Antibody mutants against the SARM1 SAM domain

Target, the SAM domain of the human NAD(+) hydrolase SARM1: WKEAEVQTWLQQIGFSKYCESFREQQVDGDLLLRLTEEELQTDLGMKSGITRKRFFRELTELKTF

Starting antibody Fv, numbered sequentially along each chain: VH: QVQLVQSGAEVKKPGASVKVSCKAFGYTFTSHFLHWVRQAPGQGLEWVGWINPKNGETNYAQKFQGRVTMTRDTSISTAYMELSRLRSDDTAVYYCARLDLDGDDEDGGDYWGQGTMVTVSS VL: DIQMTQSPSSVSASVGDRVTIACRASQSIYDYLNWYQQRPGKAPQLLIYATSYLQSGVPSRFSGSGSGTDFTLTINSLQPEDFATYYCQQHRYDIVTFGGGTKLEIK

Here is the predicted structure of the unmutated complex.
């Protein structure tokens, strides 16, 4: 995936509030699959543990499809 | 303290447009999405859409696609919702709100404007 | 779009009663379900987020449960200030949907 596909996916799963931070960090499909919980919190602005858990659940669903 | 202050009540005829404003106080205006939610008299809550004030990006409920436009002016920390081709069933209180959908705003929680009554009658 | 069906549409109860309100999504929303309380003449207030987490300042007599498509708000030992309208709200997709509301009235 390129950055544009990552942006579209974020919108589809209801994470539009994070689209700008992902864009600023130039997150593409390869980086998306390697993101750690710490990077989500510190670099991408996902302050809540619940939100990060939801992110990884959505990412897991994406991988299995 | 976070506060959202809306423009005053409007009375409009069918076919007209209305533009409601929402001025934000007590936080960095571009740091949070703003949502618009309406409530017809005696009825439930209906989400209209959101705007990202930082870049102007919007998302609208399908029912309002093509009739609603959300904008903002970051220089005065103000968001706007314009609804066109008004009809009598658009009569409602229109709220702007900073919704904490994920429970992740430690300074916050939800903040709602006082509401703006829009009445559409012939 | 996701439909949110809320039941009952109204309920009449006495102070001290236990009240249960149901909400059903037309498709799975995982735990992306919030509950709002609206008192007459007031804007709605967030009560519960992520299905079961109480917003700061919300009394422990409120609880939420469920997952996927079926969700429940429970009020134990109803107090006079709890007479209001309650809305469920989903936000999993890039849209927000409210349930139709449940009006809790004093018997």

All structures and effects on binding here are computed, not measured, and reflect how a structure prediction model judges the interface.

1. Heavy D102H/light D94G. In the starting design, our first template, heavy D102 forms a salt bridge with target R54, while light D94 touches target Q11 and hydrogen-bonds to S16. The pair is predicted to improve binding and becomes the template. Heavy H102 rests on target F15 and hydrogen-bonds to R54 and the G14 backbone; light G94 bonds backbone to backbone with target Q11. Histidine may help by combining a ring with polar groups, though neither swap is tested alone.

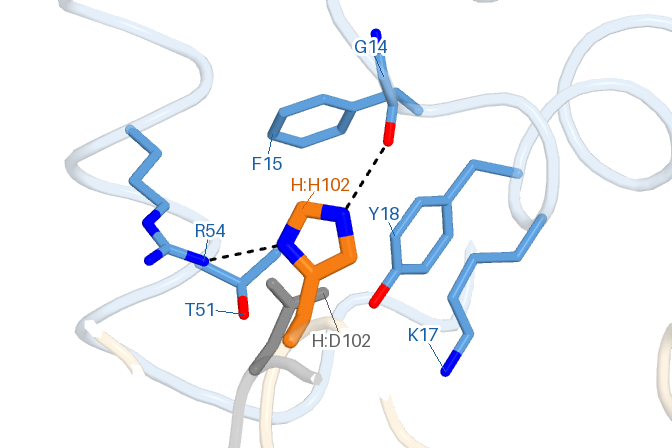
Heavy D102H near target G14, F15 and R54, with the old side chain gray, the new one orange and target residues blue. The close-ups each come from a single predicted structure, whose polar contacts are dashed; the text counts only contacts that most of the models share.

2. Heavy K54H/light Y32L. Heavy K54 forms salt bridges with target E20 and E24; light Y32 lies against target F15 and R54 and hydrogen-bonds to E58. This mutant ranks far worse and is dropped. It cannot be placed reliably, but losing both a full positive charge and a hydrogen-bonding ring is a plausible cause.

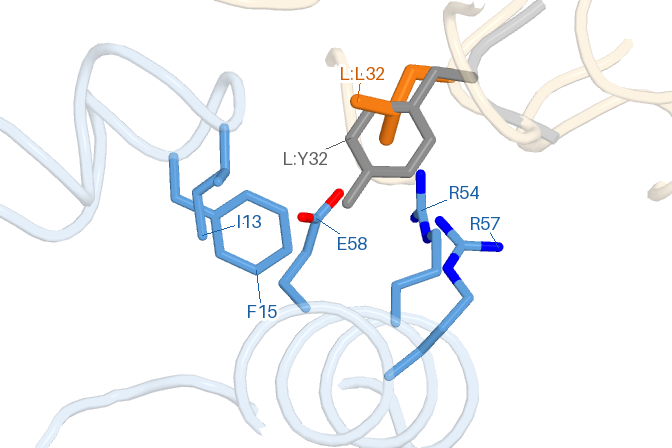
Light Y32L near target F15, R54 and E58.

3. Light Y30S/R92K. Light Y30 covers target R57, E58 and E61; light R92 pairs with target E58 and makes a backbone hydrogen bond to G14. Predicted binding is about unchanged, so the template stays. Serine keeps little contact, but lysine preserves the salt bridge. New bonds from light Y32 and Y93 to the target backbone may offset the losses.

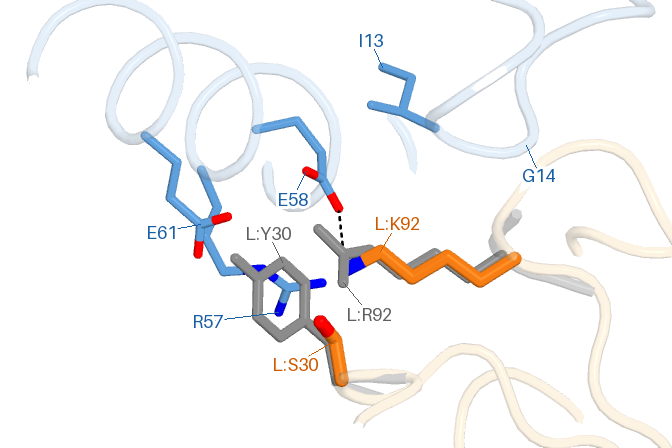
Light Y30S/R92K near target G14, R57, E58 and E61.

4. Light Y32W/A50Q. Light Y32 contacts target F15, R54 and E58, while light A50 only grazes R54. The result is a much poorer predicted binder and is not kept. Larger side chains might crowd target R54, but the modelled complex is too uncertain to tell.

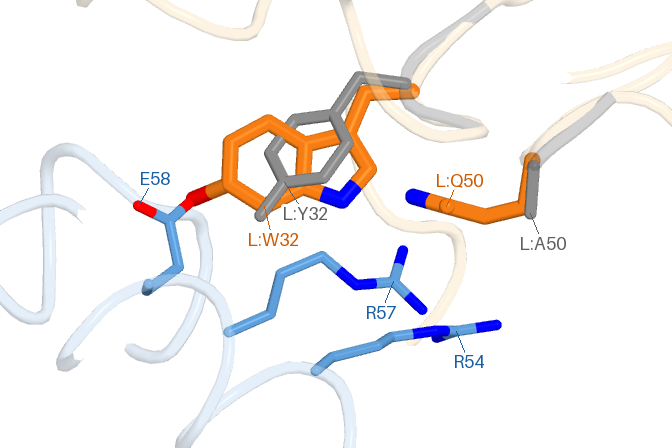
Light Y32W/A50Q near target R54, R57 and E58, with the old binder superimposed on the new pose.

5. Heavy F33Y/light Y93L. Heavy F33 sits against target S16 and K17, and light Y93 brushes target Q11 and Q12. These swaps are predicted to impair binding greatly, and the template stands. Without a dependable structure, we cannot say whether the added hydroxyl or the lost ring is responsible.

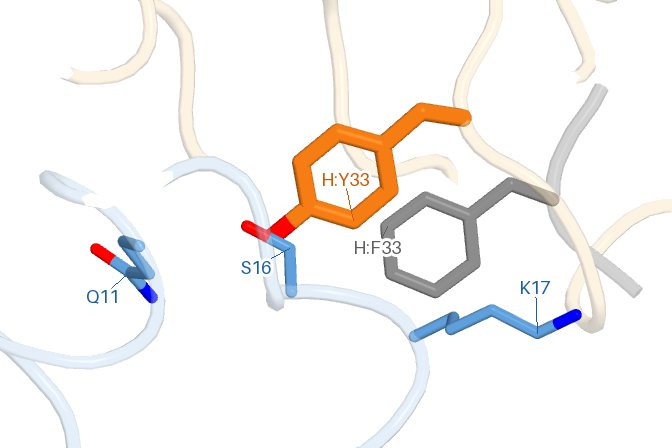
Heavy F33Y near target Q11, S16 and K17.

6. Light Y30E/R92W. The tyrosine lies over target R57, E58 and E61, and the arginine engages target G14 and E58. The mutant ranks far worse and is discarded. Its placement is uncertain, but adding an acid while removing a base probably suits the nearby target glutamates poorly.

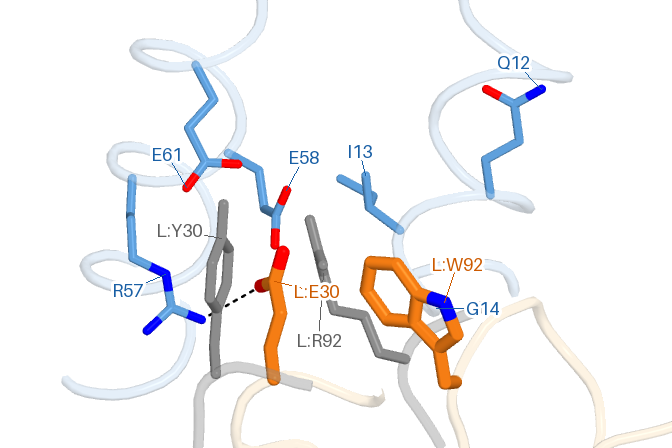
Light Y30E/R92W near target G14, R57, E58 and E61.

7. Heavy G103L. This CDR-H3 glycine has no consistent contact with the target. Leucine is predicted to improve binding greatly and enters the template. It packs against target I50, while neighbouring heavy H102 gains contacts with target K17, Y18 and T51. Some polar links disappear, including that from heavy H102 to target R54, so hydrophobic burial and a better-seated loop likely outweigh them.

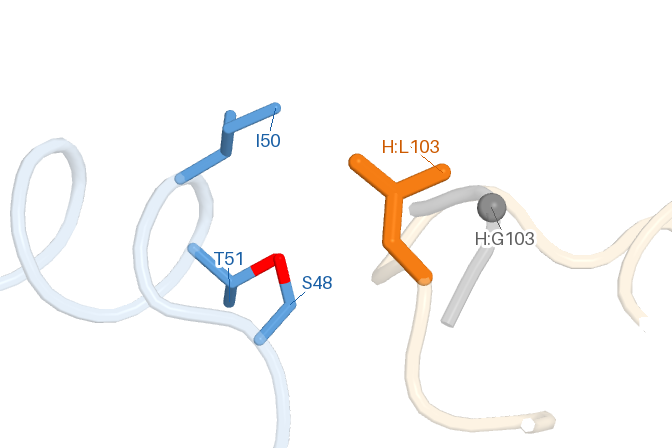
Heavy G103L near target S48, I50 and T51.

8. Light G94Y. The CDR-L3 glycine now only skims target I13 and G14. The mutant ranks about level, and glycine stays. Tyrosine settles against target G14, but heavy W50, K54 and D104 lose packing on target S16, E20 and K17 respectively, which may cancel the gain.

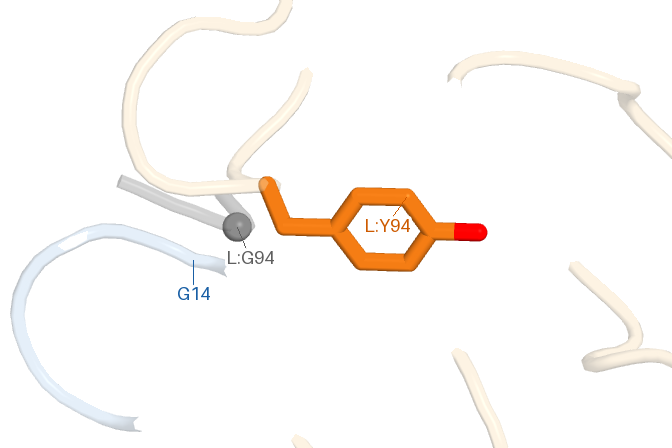
Light G94Y beside target G14.

9. Heavy L103Q. The leucine rests on target I50. Glutamine makes a far poorer predicted binder, so leucine remains. The new side chain merely grazes target S48, and heavy H102 loses its contacts with target K17 and Y18 and its bond to T51. Since glutamine is similar in size, hydrophobic character appears to be what matters here.

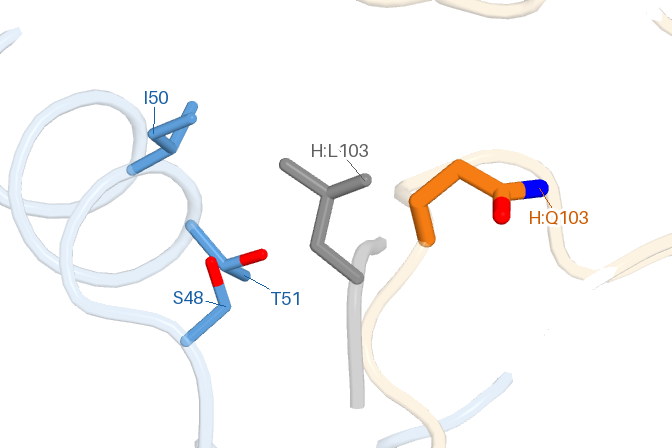
Heavy L103Q near target S48, I50 and T51.

10. Light Y30S, now alone. The tyrosine lies against target R57 and E61, hydrogen-bonding to the latter. This swap ranks worse and is left out. Serine hardly reaches target R57, and heavy H102 and L103 lose packing too. The contrast with mutant 3 could reflect either the accompanying swap there or the different template.

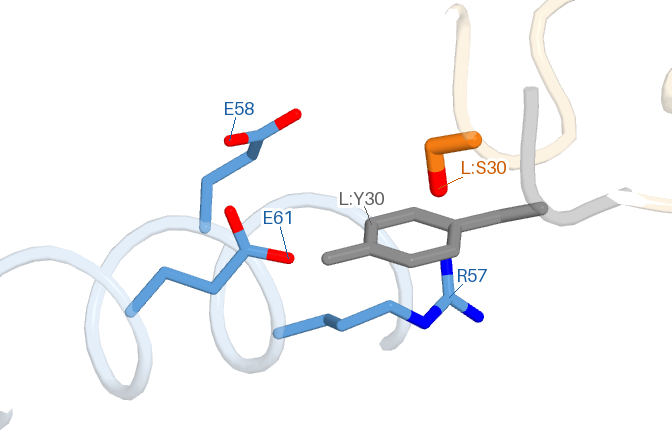
Light Y30S near target R57, E58 and E61.

11. Light Y30D/Y93F. Light Y30 contacts target R57 and E61, and light Y93 leans on target I13. The mutant is a better predicted binder and becomes the template. Light D30 forms a salt bridge with target R57, despite the like-charged E58 nearby, while light F93 makes only glancing contacts. Heavy E57 also gains a hydrogen bond to target Q11. The charge pair is a plausible contributor, but the two swaps cannot be separated.

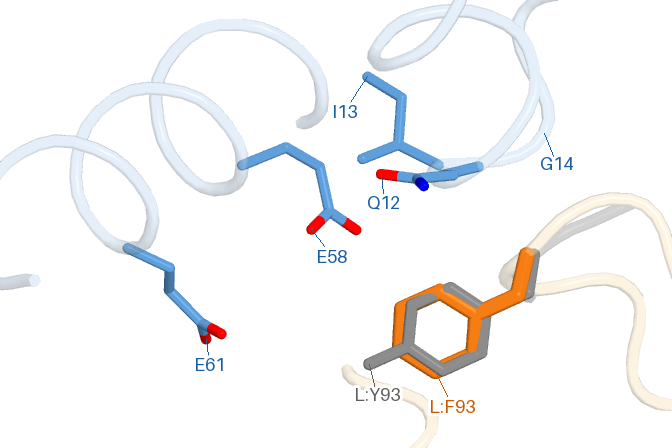
Light Y93F near target Q12, I13, G14 and E58.

12. Light H91Y. This CDR-L3 histidine has only slight contact with target R54. The swap is predicted to impair binding severely and is not adopted. Tyrosine packs against and hydrogen-bonds to target R54, yet heavy H102 comes away from target K17 and Y18. A local gain seems to cost the fit of CDR-H3.

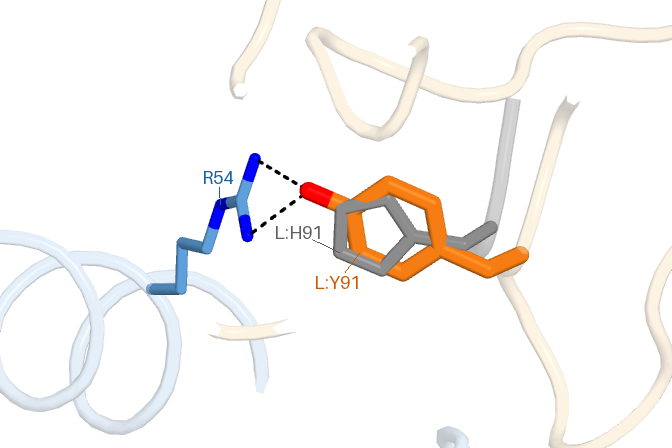
Light H91Y beside target R54.

13. Heavy W50E/light H91D. Heavy W50 presses on target S16, and light H91 just reaches target R54. The pair ranks far worse, leaving the template as it is. Glutamate finds no lasting partner, aspartate stays marginal, and the salt bridge from heavy K54 to target E20 breaks. Removing the large ring may unsettle this edge, though either acid could contribute.

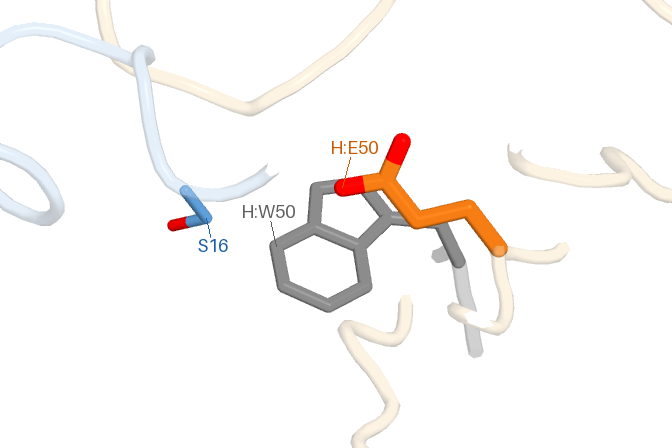
Heavy W50E beside target S16.

14. Heavy F33E/light F93W. Heavy F33 covers target S16 and K17; light F93 lies loosely along target Q11 to G14 and E58. Predicted binding hardly shifts, and neither swap is kept. Glutamate only brushes target K17, whereas tryptophan packs against target I13 and hydrogen-bonds to E58. A light-chain gain may balance a heavy-chain loss.

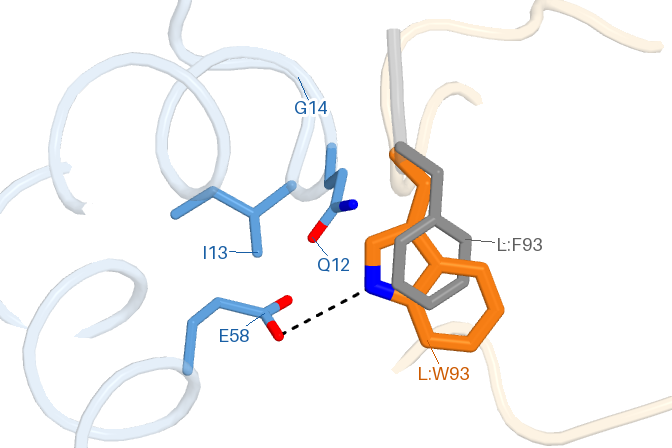
Light F93W near target I13 and E58.

15. Heavy L103G/light F93Y. Both swaps restore starting residues, replacing the leucine on target I50 and the phenylalanine near target Q11 to G14. This is a poorer predicted binder, and the template holds. Glycine makes no stable contact, tyrosine remains peripheral, and heavy H102 again loses target K17 and Y18. Mutants 7 and 9 point to the missing leucine as the likely cause.

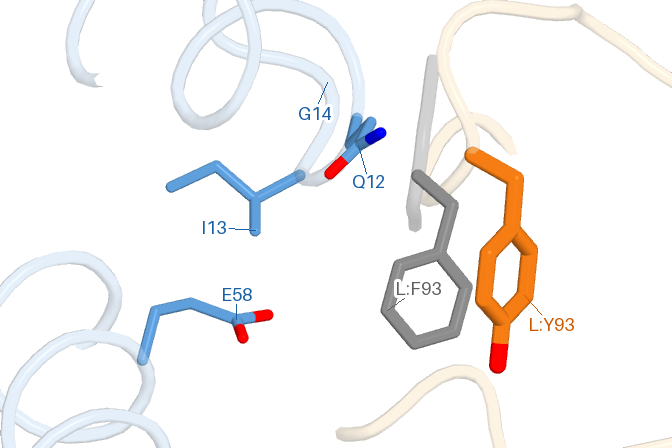
Light F93Y near target Q12, I13 and G14.

16. Light Y32Q. The CDR-L1 tyrosine sits against target F15 and R54 and hydrogen-bonds to E58. Glutamine ranks far worse and is rejected. It still touches target R54 and bonds to the I13 backbone, but the F15 and E58 contacts vanish, and light D30 and D31 lose some of theirs. With mutants 2 and 4, this suggests that the site favors tyrosine's particular shape and hydroxyl.

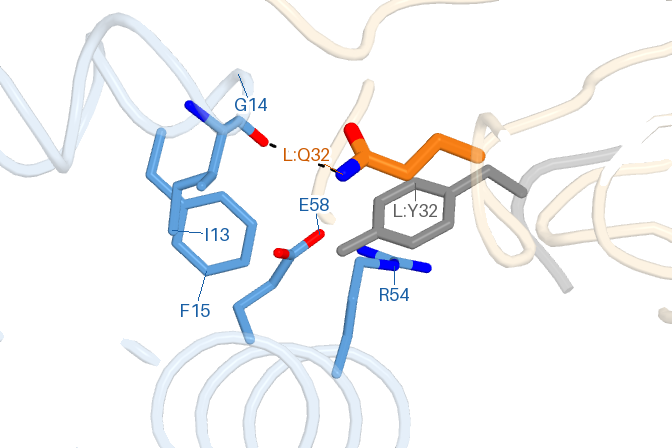
Light Y32Q near target I13, F15, R54 and E58.

17. Light D31N/F93V. Light D31 forms salt bridges with target R54 and R57, while light F93 touches the target only faintly. Together the swaps are predicted to impair binding, so neither carries forward. Asparagine hydrogen-bonds to target R54 but forms no salt bridges, and valine stays peripheral. Lost charge is the likelier explanation, although valine may share the cost.

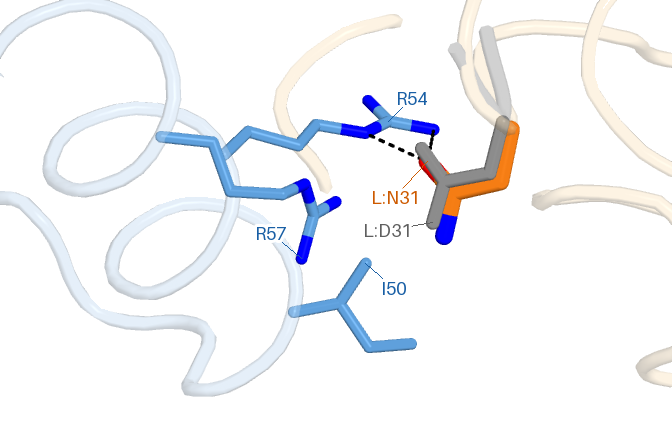
Light D31N near target I50, R54 and R57.

18. Heavy F33L/light D30E. Heavy F33 meets target S16 and K17, and light D30 pairs with target R57. A much poorer predicted binder results, and the template is retained. Leucine loses steady contact; glutamate keeps the salt bridge but lies near target E61 as well as E58. Light Y32 also loses target F15 and E58. Both reduced packing and added repulsion may contribute.

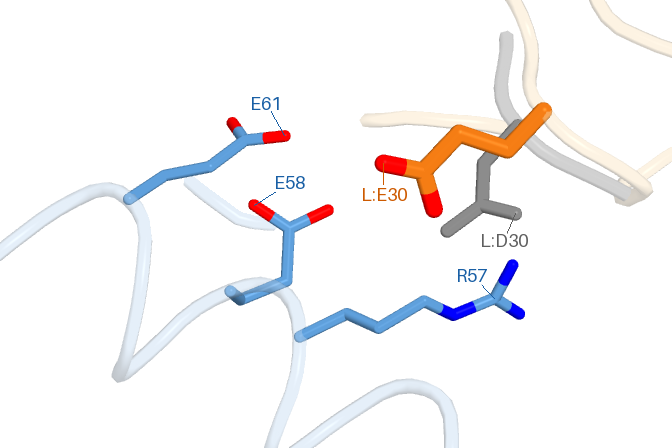
Light D30E near target R57, E58 and E61.

The best design is mutant 11, which carries heavy D102H/G103L and light Y30D/Y93F/D94G. It ranks far better than the start, and its interface is predicted with confidence.

Final sequence: VH: QVQLVQSGAEVKKPGASVKVSCKAFGYTFTSHFLHWVRQAPGQGLEWVGWINPKNGETNYAQKFQGRVTMTRDTSISTAYMELSRLRSDDTAVYYCARLDLHLDDEDGGDYWGQGTMVTVSS VL: DIQMTQSPSSVSASVGDRVTIACRASQSIDDYLNWYQQRPGKAPQLLIYATSYLQSGVPSRFSGSGSGTDFTLTINSLQPEDFATYYCQQHRFGIVTFGGGTKLEIK

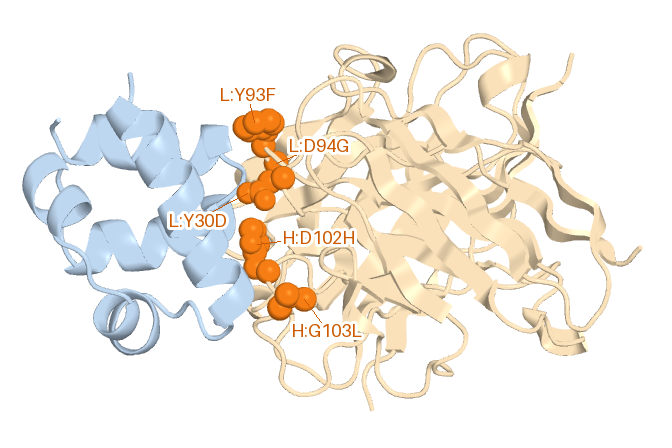
The whole final complex, with the target pale blue, the binder pale orange and side chains that differ from the start as orange spheres.

What does this target want from a binder? In CDR-H3, the predictions favor a hydrophobic side chain at heavy 103 against target I50, the clearest single gain. Beside it, heavy H102 fits among target F15, K17, Y18 and T51, and heavy D104 pairs with target K17. Aromatic heavy F33 and W50 cover target S16, while heavy K54 supplies a positive charge for target E20.

On the light chain, the predictions favor tyrosine at 32 against target F15, R54 and E58, short acids at 30 and 31 facing the target arginines R54 and R57, and a basic residue at 92 for target E58. Light A50 and Y53 add packing around target I50, whereas light 93 and 94 appear more tolerant of change.

The predictions argue against glycine or glutamine at heavy 103, replacing light Y32, and tyrosine at light 91. More tentatively, because the swaps come in pairs, they disfavor neutralizing light D31, lengthening light D30 or removing the heavy W50 ring. Throughout, a new contact is worth having only if the modelled packing elsewhere, especially around heavy H102, survives it.